# Mutating a minibinder against CEN-like protein 2

The target is CEN-like protein 2 from Pentapetalae.

Target sequence: MFFNREISWNFLFIFFLQIMIDPDVPGPSDPYMREHLHWMVTDIPGTTDSTFGKELTSYEIPKPNIGIHRYVFVLFKQKKKHSITTPSSRDHFNTRSFSMQNDLGVPVAAAYFNARRPTAGRKPTYI

Starting binder: MDWYDRFDKFIYGPPDDDDEDPNNVQLVVFDEKGKKLSEFRVKPDDAKKIAIKIVKEMLKLLKSR

In silico complex, binder last:
């Protein structure tokens, strides 16, 4: 029975693309600049993390100014290593179009966090 | 509804979070079917460290499936 060894070996040969986008630019009520690309890392080995991949778009710190922004991480399984083209711009990025251009299929995972500009002395809102 | 339609709604639809403390970052992880896998609270600090942790957790959850 070889199931555990085969599973580990398969993940050693799987590479992932991660992206980080803000779809709520400049603000969630009228996001006319969406999407803003904050980070892109290709060729991430499936047994590791993003620090082992190749950074195609360097990390840009979130600086939300208007309202609450989502910062969304999308993970794609690559069909082969070295298969991702460098995006031409951070602005008006389109994740769906980029996926089609690079033959990525559907995302295998997504996650997000919300953030807003901190204000001194502001109390949390309870609901 | 196919995954591209769900993905568009997930990214471009209105935020579905309730009012949480905006000074605390809430991490929510979903799989490719839009199913919520896990939820973490992290304090705002170095956002790059948070981003690395998010992707590491996504990969960890995919491996455990």
């Amino acid at each position: 029975m070889f199931f555990n060894r085969e599973i580990s070996w398969n993940f050693l040969f799987i590479f992932f693309l991660q992206i980080m986008i803000d779809p709520d630019v400049p603000g969630p009520s009228d996001p006319y600049m969406r999407e803003h690309l904050h980070w892109m890392v290709t060729d991430i080995p499936g047994t590791t993390d993003s620090t082992f991949g190749k950074e195609l778009t360097s990390y840009e710190i979130p600086k939300p100014n208007i309202g609450i922004h989502r910062y969304v991480f999308v993970l794609f399984k690559q069909k082969k290593k070295h298969s991702i083209t460098t995006p031409s711009s951070r602005d008006h990025f389109n994740t769906r179009s980029f996926s089609m251009q690079n033959d990525l299929g559907v995302p295998v995972a997504a996650a997000y966090f919300n953030a807003r500009r901190p204000t001194a002395g502001r109390k949390p809102t309870y609901i | 509804m196919d995954w591209y339609d769900r993905f568009d709604k997930f990214i471009y639809g209105p935020p579905d979070d309730d009012d949480e403390d905006p000074n605390n970052v809430q991490l929510v992880v979903f799989d490719e079917k839009g199913k919520k896998l896990s939820e973490f609270r992290v304090k705002p600090d170095d956002a790059k460290k948070i981003a690395i942790k998010i992707v590491k957790e996504m990969l960890k959850l995919l491996k455990s499936r």

Nothing here was measured: all structures and outcomes are computed predictions.

## Step 1: Pro15→Ile/Ala47→Pro

The binder's loop residue Pro15 rests on target Arg70, and the backbone of its Ala47, in helix 2, hydrogen-bonds to target Tyr59. Our model suggests that Pro15→Ile/Ala47→Pro greatly enhances recognition of the target, making this the running best.

The binder repositions. Ile15 touches target Asp24, Pro28, Ile68 and Arg70, Pro47 meets target Ile61 and Tyr126, and binder Glu20 gains a salt bridge to target Arg116. Broader nonpolar packing may explain the gain, though neither mutation can be credited alone.

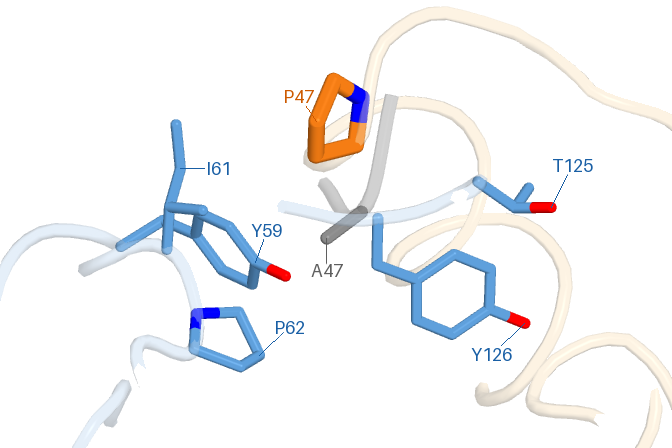
Ala47→Pro, with the old side chain gray, the new one orange, and target residues including Tyr59, Ile61 and Tyr126 blue. In every panel, a dashed line is a polar contact in that particular model; only those that persist from model to model count as bonds in the text.

## Step 2: Asp31→Leu

Binder Asp31 lies in a loop with no lasting target contact. Asp31→Leu, when placed in the running best, favorably shifts predicted binding and is carried forward.

Leu31 also stays off the target, although binder Ile50 now touches target Ile127. Local contacts do not explain the improvement.

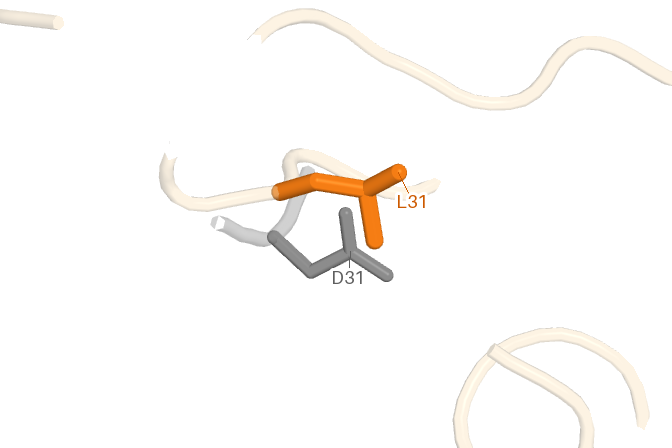
Asp31→Leu, with no target residue near enough to draw.

## Step 3: Tyr4→Glu/Val25→Gln

The binder's loop residue Tyr4 has no consistent target partner, while its Val25, in strand 1, grazes target Ala111, Tyr112, Phe113 and Ile127. Once Tyr4→Glu/Val25→Gln is in the sequence, affinity is expected to be much lower, and both are dropped.

Glu4 only brushes target Arg96, and Gln25 holds no contact. This pair alone cannot show which mutation is responsible.

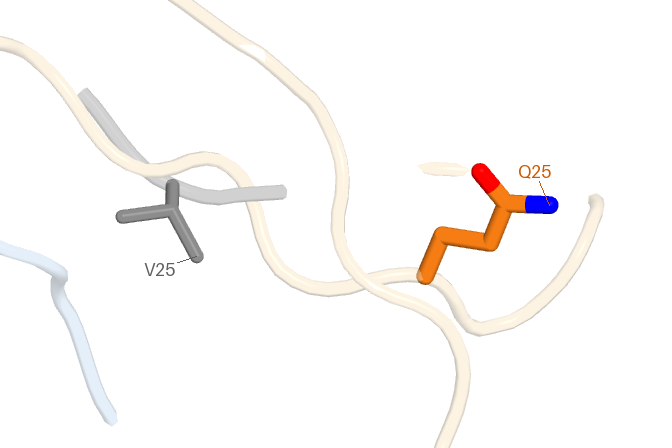
Val25→Gln, with the old binder laid onto the new pose and no target residue in range.

## Step 4: Val28→Asn

Binder Val28, in strand 1, pairs its backbone with target Ala110 and packs against it. Here Val28→Asn lowers predicted binding, so valine stays.

Asn28 keeps the hydrogen bond but loses the packing, suggesting that a nonpolar side chain adds something to backbone pairing.

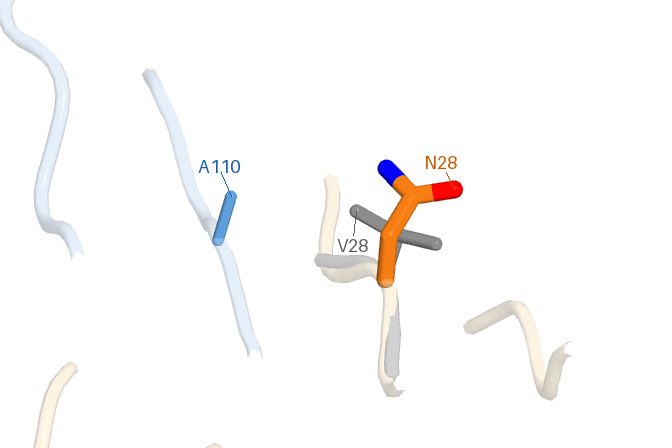
Val28→Asn beside target Ala110.

## Step 5: Val25→Gln

Binder Val25, which skims target Ala111 through Phe113 and Ile127, now changes alone. The Val25→Gln variant is predicted to bind much worse and is discarded.

Gln25 again finds no partner, and binder Arg6 loses target Pro107. This mutation could therefore account for step 3 by itself. Valine's preference for strands may help position the binder despite its light contacts.

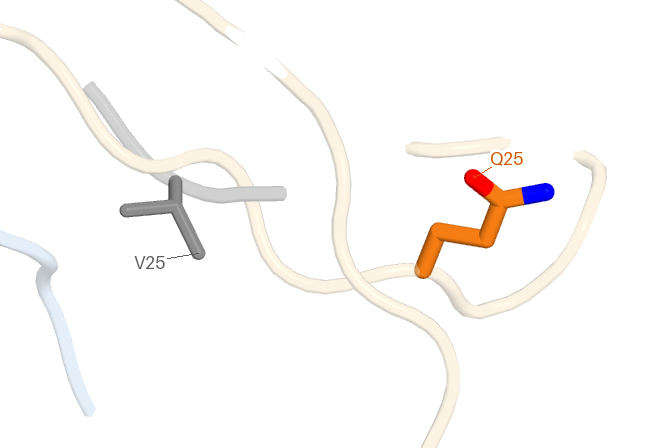
Val25→Gln, with the old binder overlaid on the new pose and no target residue close enough to show.

## Step 6: Lys63→Glu

In helix 2, binder Lys63 touches target Phe11 and hydrogen-bonds to the backbone of target Gly46. Our model suggests that Lys63→Glu has little effect on recognition, and the running best keeps lysine.

Glu63 retains the Phe11 contact without the hydrogen bond, so neither that bond nor the positive charge seems essential.

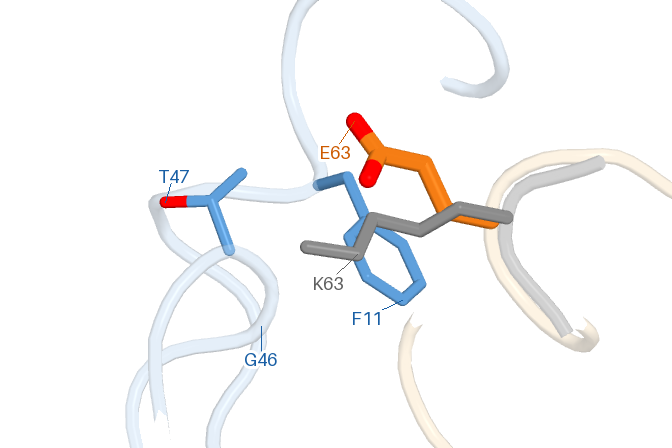
Lys63→Glu near target Phe11, Gly46 and Thr47.

## Step 7: Phe30→Leu

Binder Phe30, in strand 1, covers target Val108 and Ala109 and pairs its backbone with Val108. Placed in the running best, Phe30→Leu shifts modelled binding very unfavorably and is rejected.

Leu30 holds Val108 but misses Ala109, while binder Trp3 loses target Phe76, Thr95 and Arg96. The aromatic ring probably covers a surface that leucine cannot span.

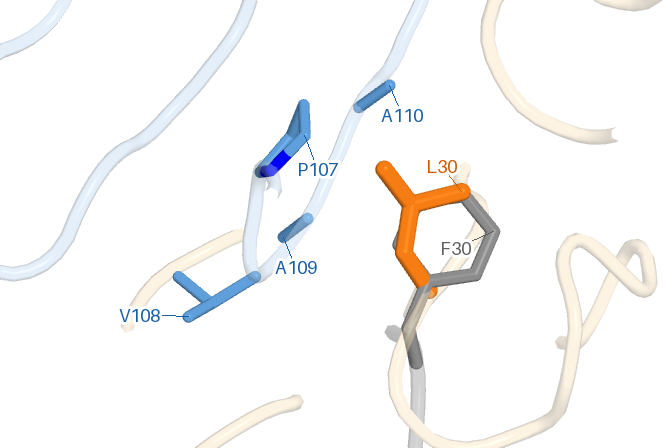
Phe30→Leu along target Pro107 through Ala110.

## Step 8: Glu20→Leu

The binder's loop residue Glu20 leans on target Ile68 and forms a salt bridge with target Arg116. Once Glu20→Leu is in the sequence, predicted affinity is lower, so glutamate remains.

Leu20 preserves the packing but has no charge, pointing to the lost salt bridge as the likely cost.

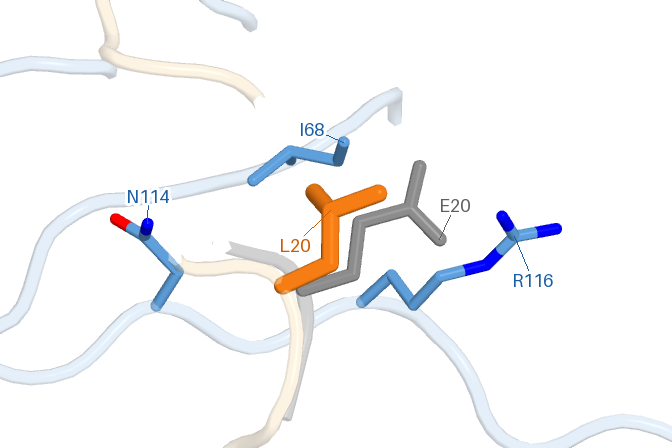
Glu20→Leu near target Ile68, Asn114 and Arg116.

## Step 9: Phe10→Val

Binder Phe10, in helix 1, sits against target Ala110. Here Phe10→Val lowers computed binding and is set aside.

The binder moves, Val10 pairs its backbone with target Tyr112, and binder Trp3 loses part of its packing. The larger ring may help keep this helix seated.

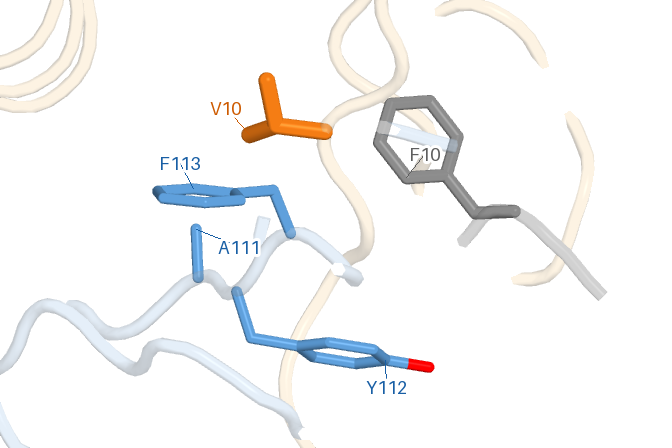
Phe10→Val near target Ala111, Tyr112 and Phe113, with the old binder laid onto the new pose.

## Step 10: Leu62→Val

Binder Leu62, in helix 2, nestles among target Trp9, Phe11, Phe16 and Val108. The Leu62→Val variant is expected to bind far worse, so leucine stays.

Val62 reaches only Phe16 and Val108, and binder Trp3 loses contacts too. Valine appears too short for this largely aromatic patch.

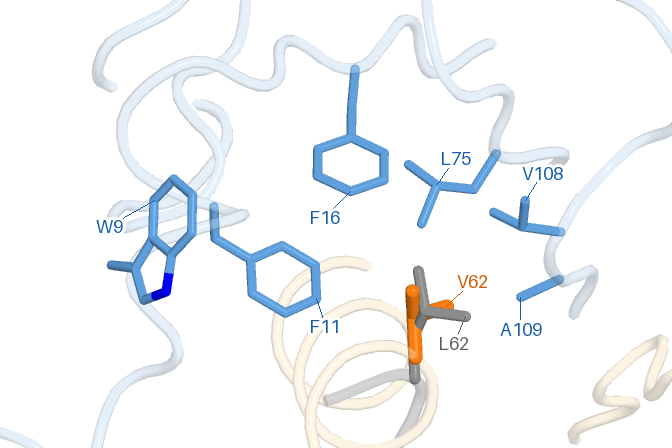
Leu62→Val among target residues including Trp9, Phe11, Phe16 and Val108.

## Step 11: Tyr12→Leu/Ile50→Met

Binder Tyr12, in helix 1, lies against target Arg34, and binder Ile50, in helix 2, against target Ile127. Our model suggests that Tyr12→Leu/Ile50→Met strongly hinders recognition, and neither is kept.

Both contacts disappear, although the Leu12 backbone hydrogen-bonds to target Tyr112. Lost packing at either site could be the cause.

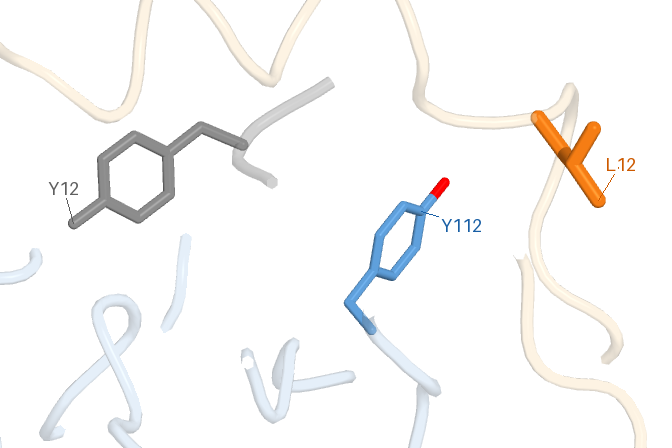
Tyr12→Leu beside target Tyr112, with the old binder overlaid on the new pose.

## Step 12: Ile11→Leu/Lys33→Phe

Binder Ile11, in helix 1, touches target Pro23 and Val72 and bonds through its backbone to target Arg70; the binder's loop residue Lys33 has no regular partner. Ile11→Leu/Lys33→Phe, when placed in the running best, sharply weakens predicted binding and is dropped.

Leu11 keeps those contacts and adds target Ile21, while Phe33 remains unengaged. Binder Trp3 loses packing, but contacts at the mutated sites offer no clear explanation.

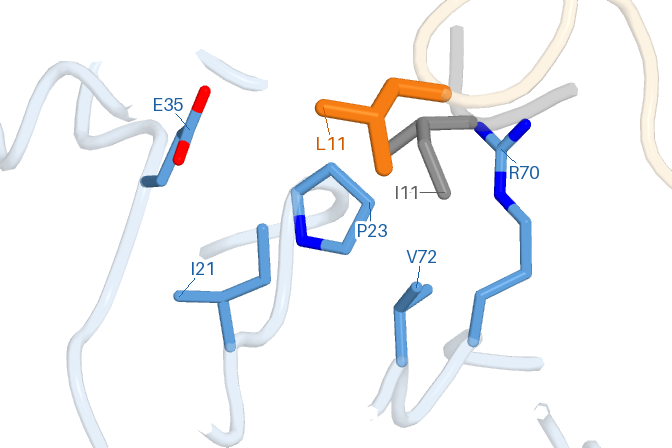
Ile11→Leu among target Ile21, Pro23, Glu35, Arg70 and Val72.

## Step 13: Gly13→Asp

The backbone of binder Gly13, in a loop, hydrogen-bonds to target Arg70. With Gly13→Asp in the sequence, affinity is predicted to be much lower, so glycine is retained.

Asp13 keeps the bond, but the binder resettles and its Arg6 leaves target Val106 and Pro107. The loop may need a backbone shape that glycine adopts more easily.

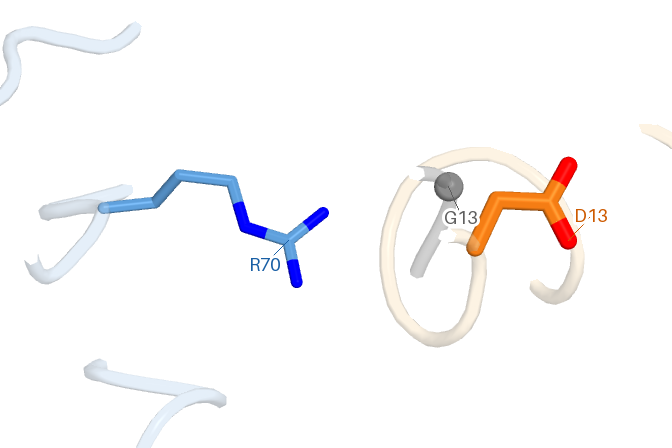
Gly13→Asp beside target Arg70.

## Step 14: Phe30→Met

Binder Phe30 spans target Val108 and Ala109 from strand 1. Here Phe30→Met lowers modelled binding and is not adopted.

Like leucine, methionine keeps the backbone pairing and packing with Val108 but misses Ala109. Its penalty is smaller, yet both results suggest that nonpolar character alone cannot replace the ring.

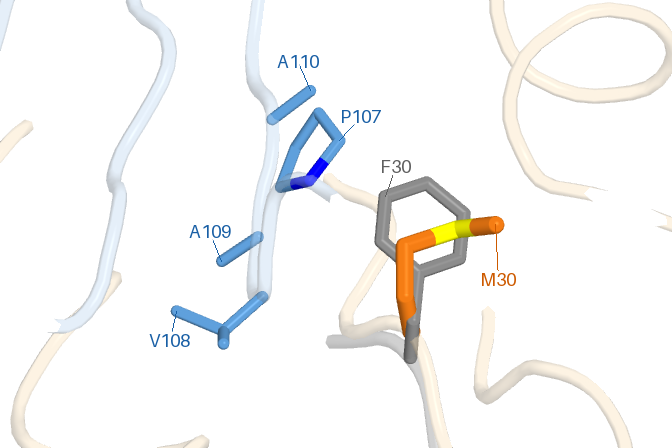
Phe30→Met along target Pro107 through Ala110.

## Step 15: Ile54→Asn/Leu59→Trp

On binder helix 2, Ile54 contacts target Phe73, Phe113 and Ile127, and Leu59 contacts target Phe16 and Leu75. The Ile54→Asn/Leu59→Trp variant is predicted to bind far worse and is discarded.

In an altered pose, Asn54 merely grazes target Phe73 and Ala111. Trp59 touches target Phe16, Gly46 and Thr47, hydrogen-bonding to the Gly46 backbone. Polarity at 54, bulk at 59, or both may unseat the helix.

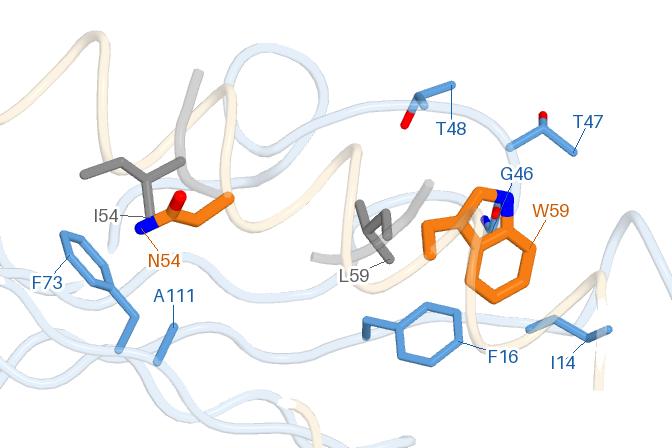
Ile54→Asn/Leu59→Trp with target residues including Phe16, Gly46, Thr47, Phe73 and Ala111.

## Step 16: Ala51→Glu/Leu62→Ile

Also on helix 2, binder Ala51 faces target Trp39, Tyr59 and Phe73, while binder Leu62 meets target Trp9, Phe11, Phe16 and Val108. Our model suggests that Ala51→Glu/Leu62→Ile greatly hinders recognition, so the running best stands.

Glu51 hydrogen-bonds to Tyr59 and trades Trp39 for target Phe113, while Ile62 loses Trp9. Either a charge among aromatic rings or the changed branching could be costly.

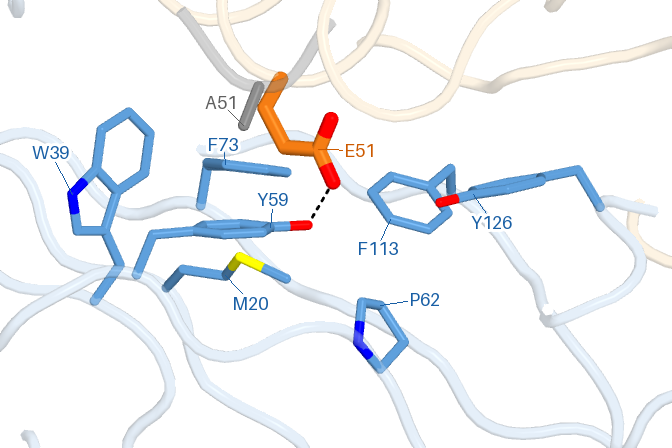
Ala51→Glu among target residues including Trp39, Tyr59, Phe73, Phe113 and Tyr126.

## Step 17: Ala51→Glu

Binder Ala51, tucked against target Trp39, Tyr59 and Phe73, now changes by itself. Placed in the running best, Ala51→Glu shifts predicted binding very unfavorably and is rejected.

Glu51 adds target Met20 and Phe113 and a hydrogen bond to Tyr59, while binder Glu20 loses its salt bridge. Burying a larger, charged group probably costs more than the extra contacts repay. This could explain step 16, leaving the effect of Leu62→Ile unknown.

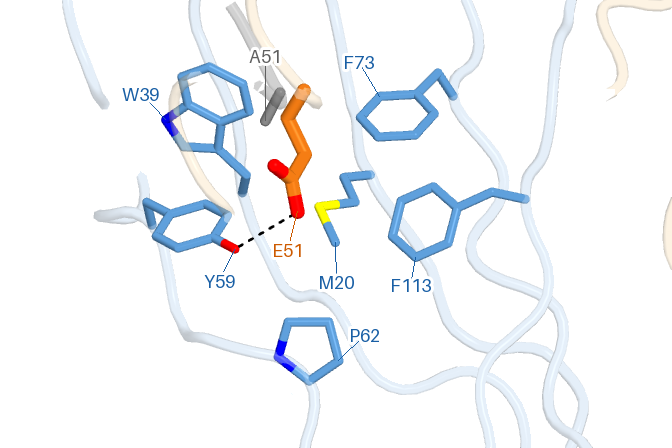
Ala51→Glu among target Met20, Trp39, Tyr59, Pro62, Phe73 and Phe113.

## Step 18: Asp2→Glu/Tyr4→Phe

In the binder's opening loop, Asp2 lightly brushes target Val106, and Tyr4 has no lasting partner. Once Asp2→Glu/Tyr4→Phe is in the sequence, affinity is expected to be much lower, and neither mutation is kept.

Glu2 holds no contact, while Phe4 settles against target Arg96, Ser99, Gly105, Val106 and Pro107. Meanwhile, binder Trp3 loses target Phe76, Thr95 and Arg96. The new ring may compete with Trp3 for this patch, though the effects of the two mutations cannot be separated.

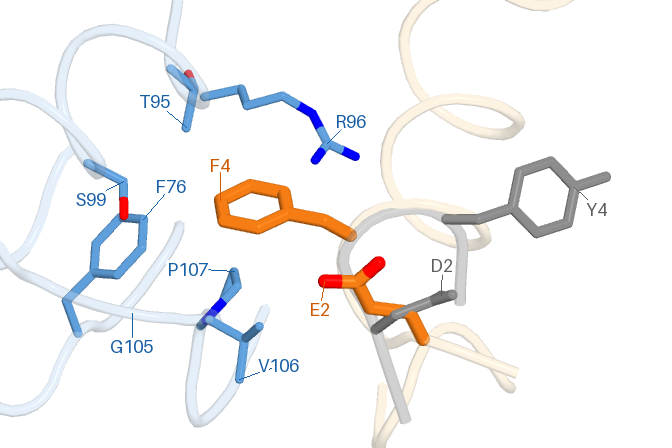
Asp2→Glu/Tyr4→Phe with target residues including Phe76, Thr95, Arg96, Val106 and Pro107.

## What the target wants from a binder

The best design comes from step 2 and carries Pro15→Ile/Asp31→Leu/Ala47→Pro. It is predicted to bind far better than the start, and its interface is modelled with confidence.

Final binder: MDWYDRFDKFIYGPIDDDDEDPNNVQLVVFLEKGKKLSEFRVKPDDPKKIAIKIVKEMLKLLKSR

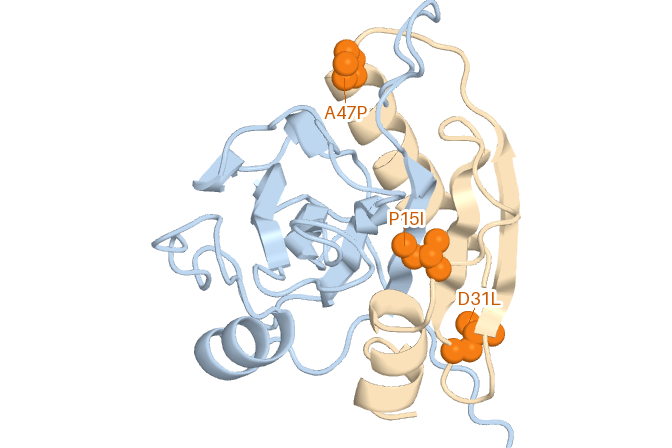
The final complex, with the target pale blue, the binder pale orange, and side chains that differ from the start as orange spheres.

The predictions favor a binder strand paired with target Val108 through Tyr112, carrying valine at 25 and 28 and an aromatic ring at 30. On binder helix 2, they favor a nonpolar face against the target's aromatic residues: small alanine at 51, the reach of leucine at 62 and, on the evidence of a paired mutation only, Ile54 and Leu59.

Elsewhere in the binder, they favor a large ring at 10, glycine at 13 and an acidic residue at 20 facing target Arg116. Binder Ile15 and Pro47 are favored as a pair, and Leu31 for reasons that remain unclear. Binder Trp3 is never mutated, but its packing around target Phe76, Thr95 and Arg96 erodes in many variants predicted to be weaker, so it seems worth preserving.

The predictions argue against polar replacements for the strand valines, smaller side chains at 10, 30 or 62, and acidic ones at 13 or 51. Position 63 appears to tolerate either charge.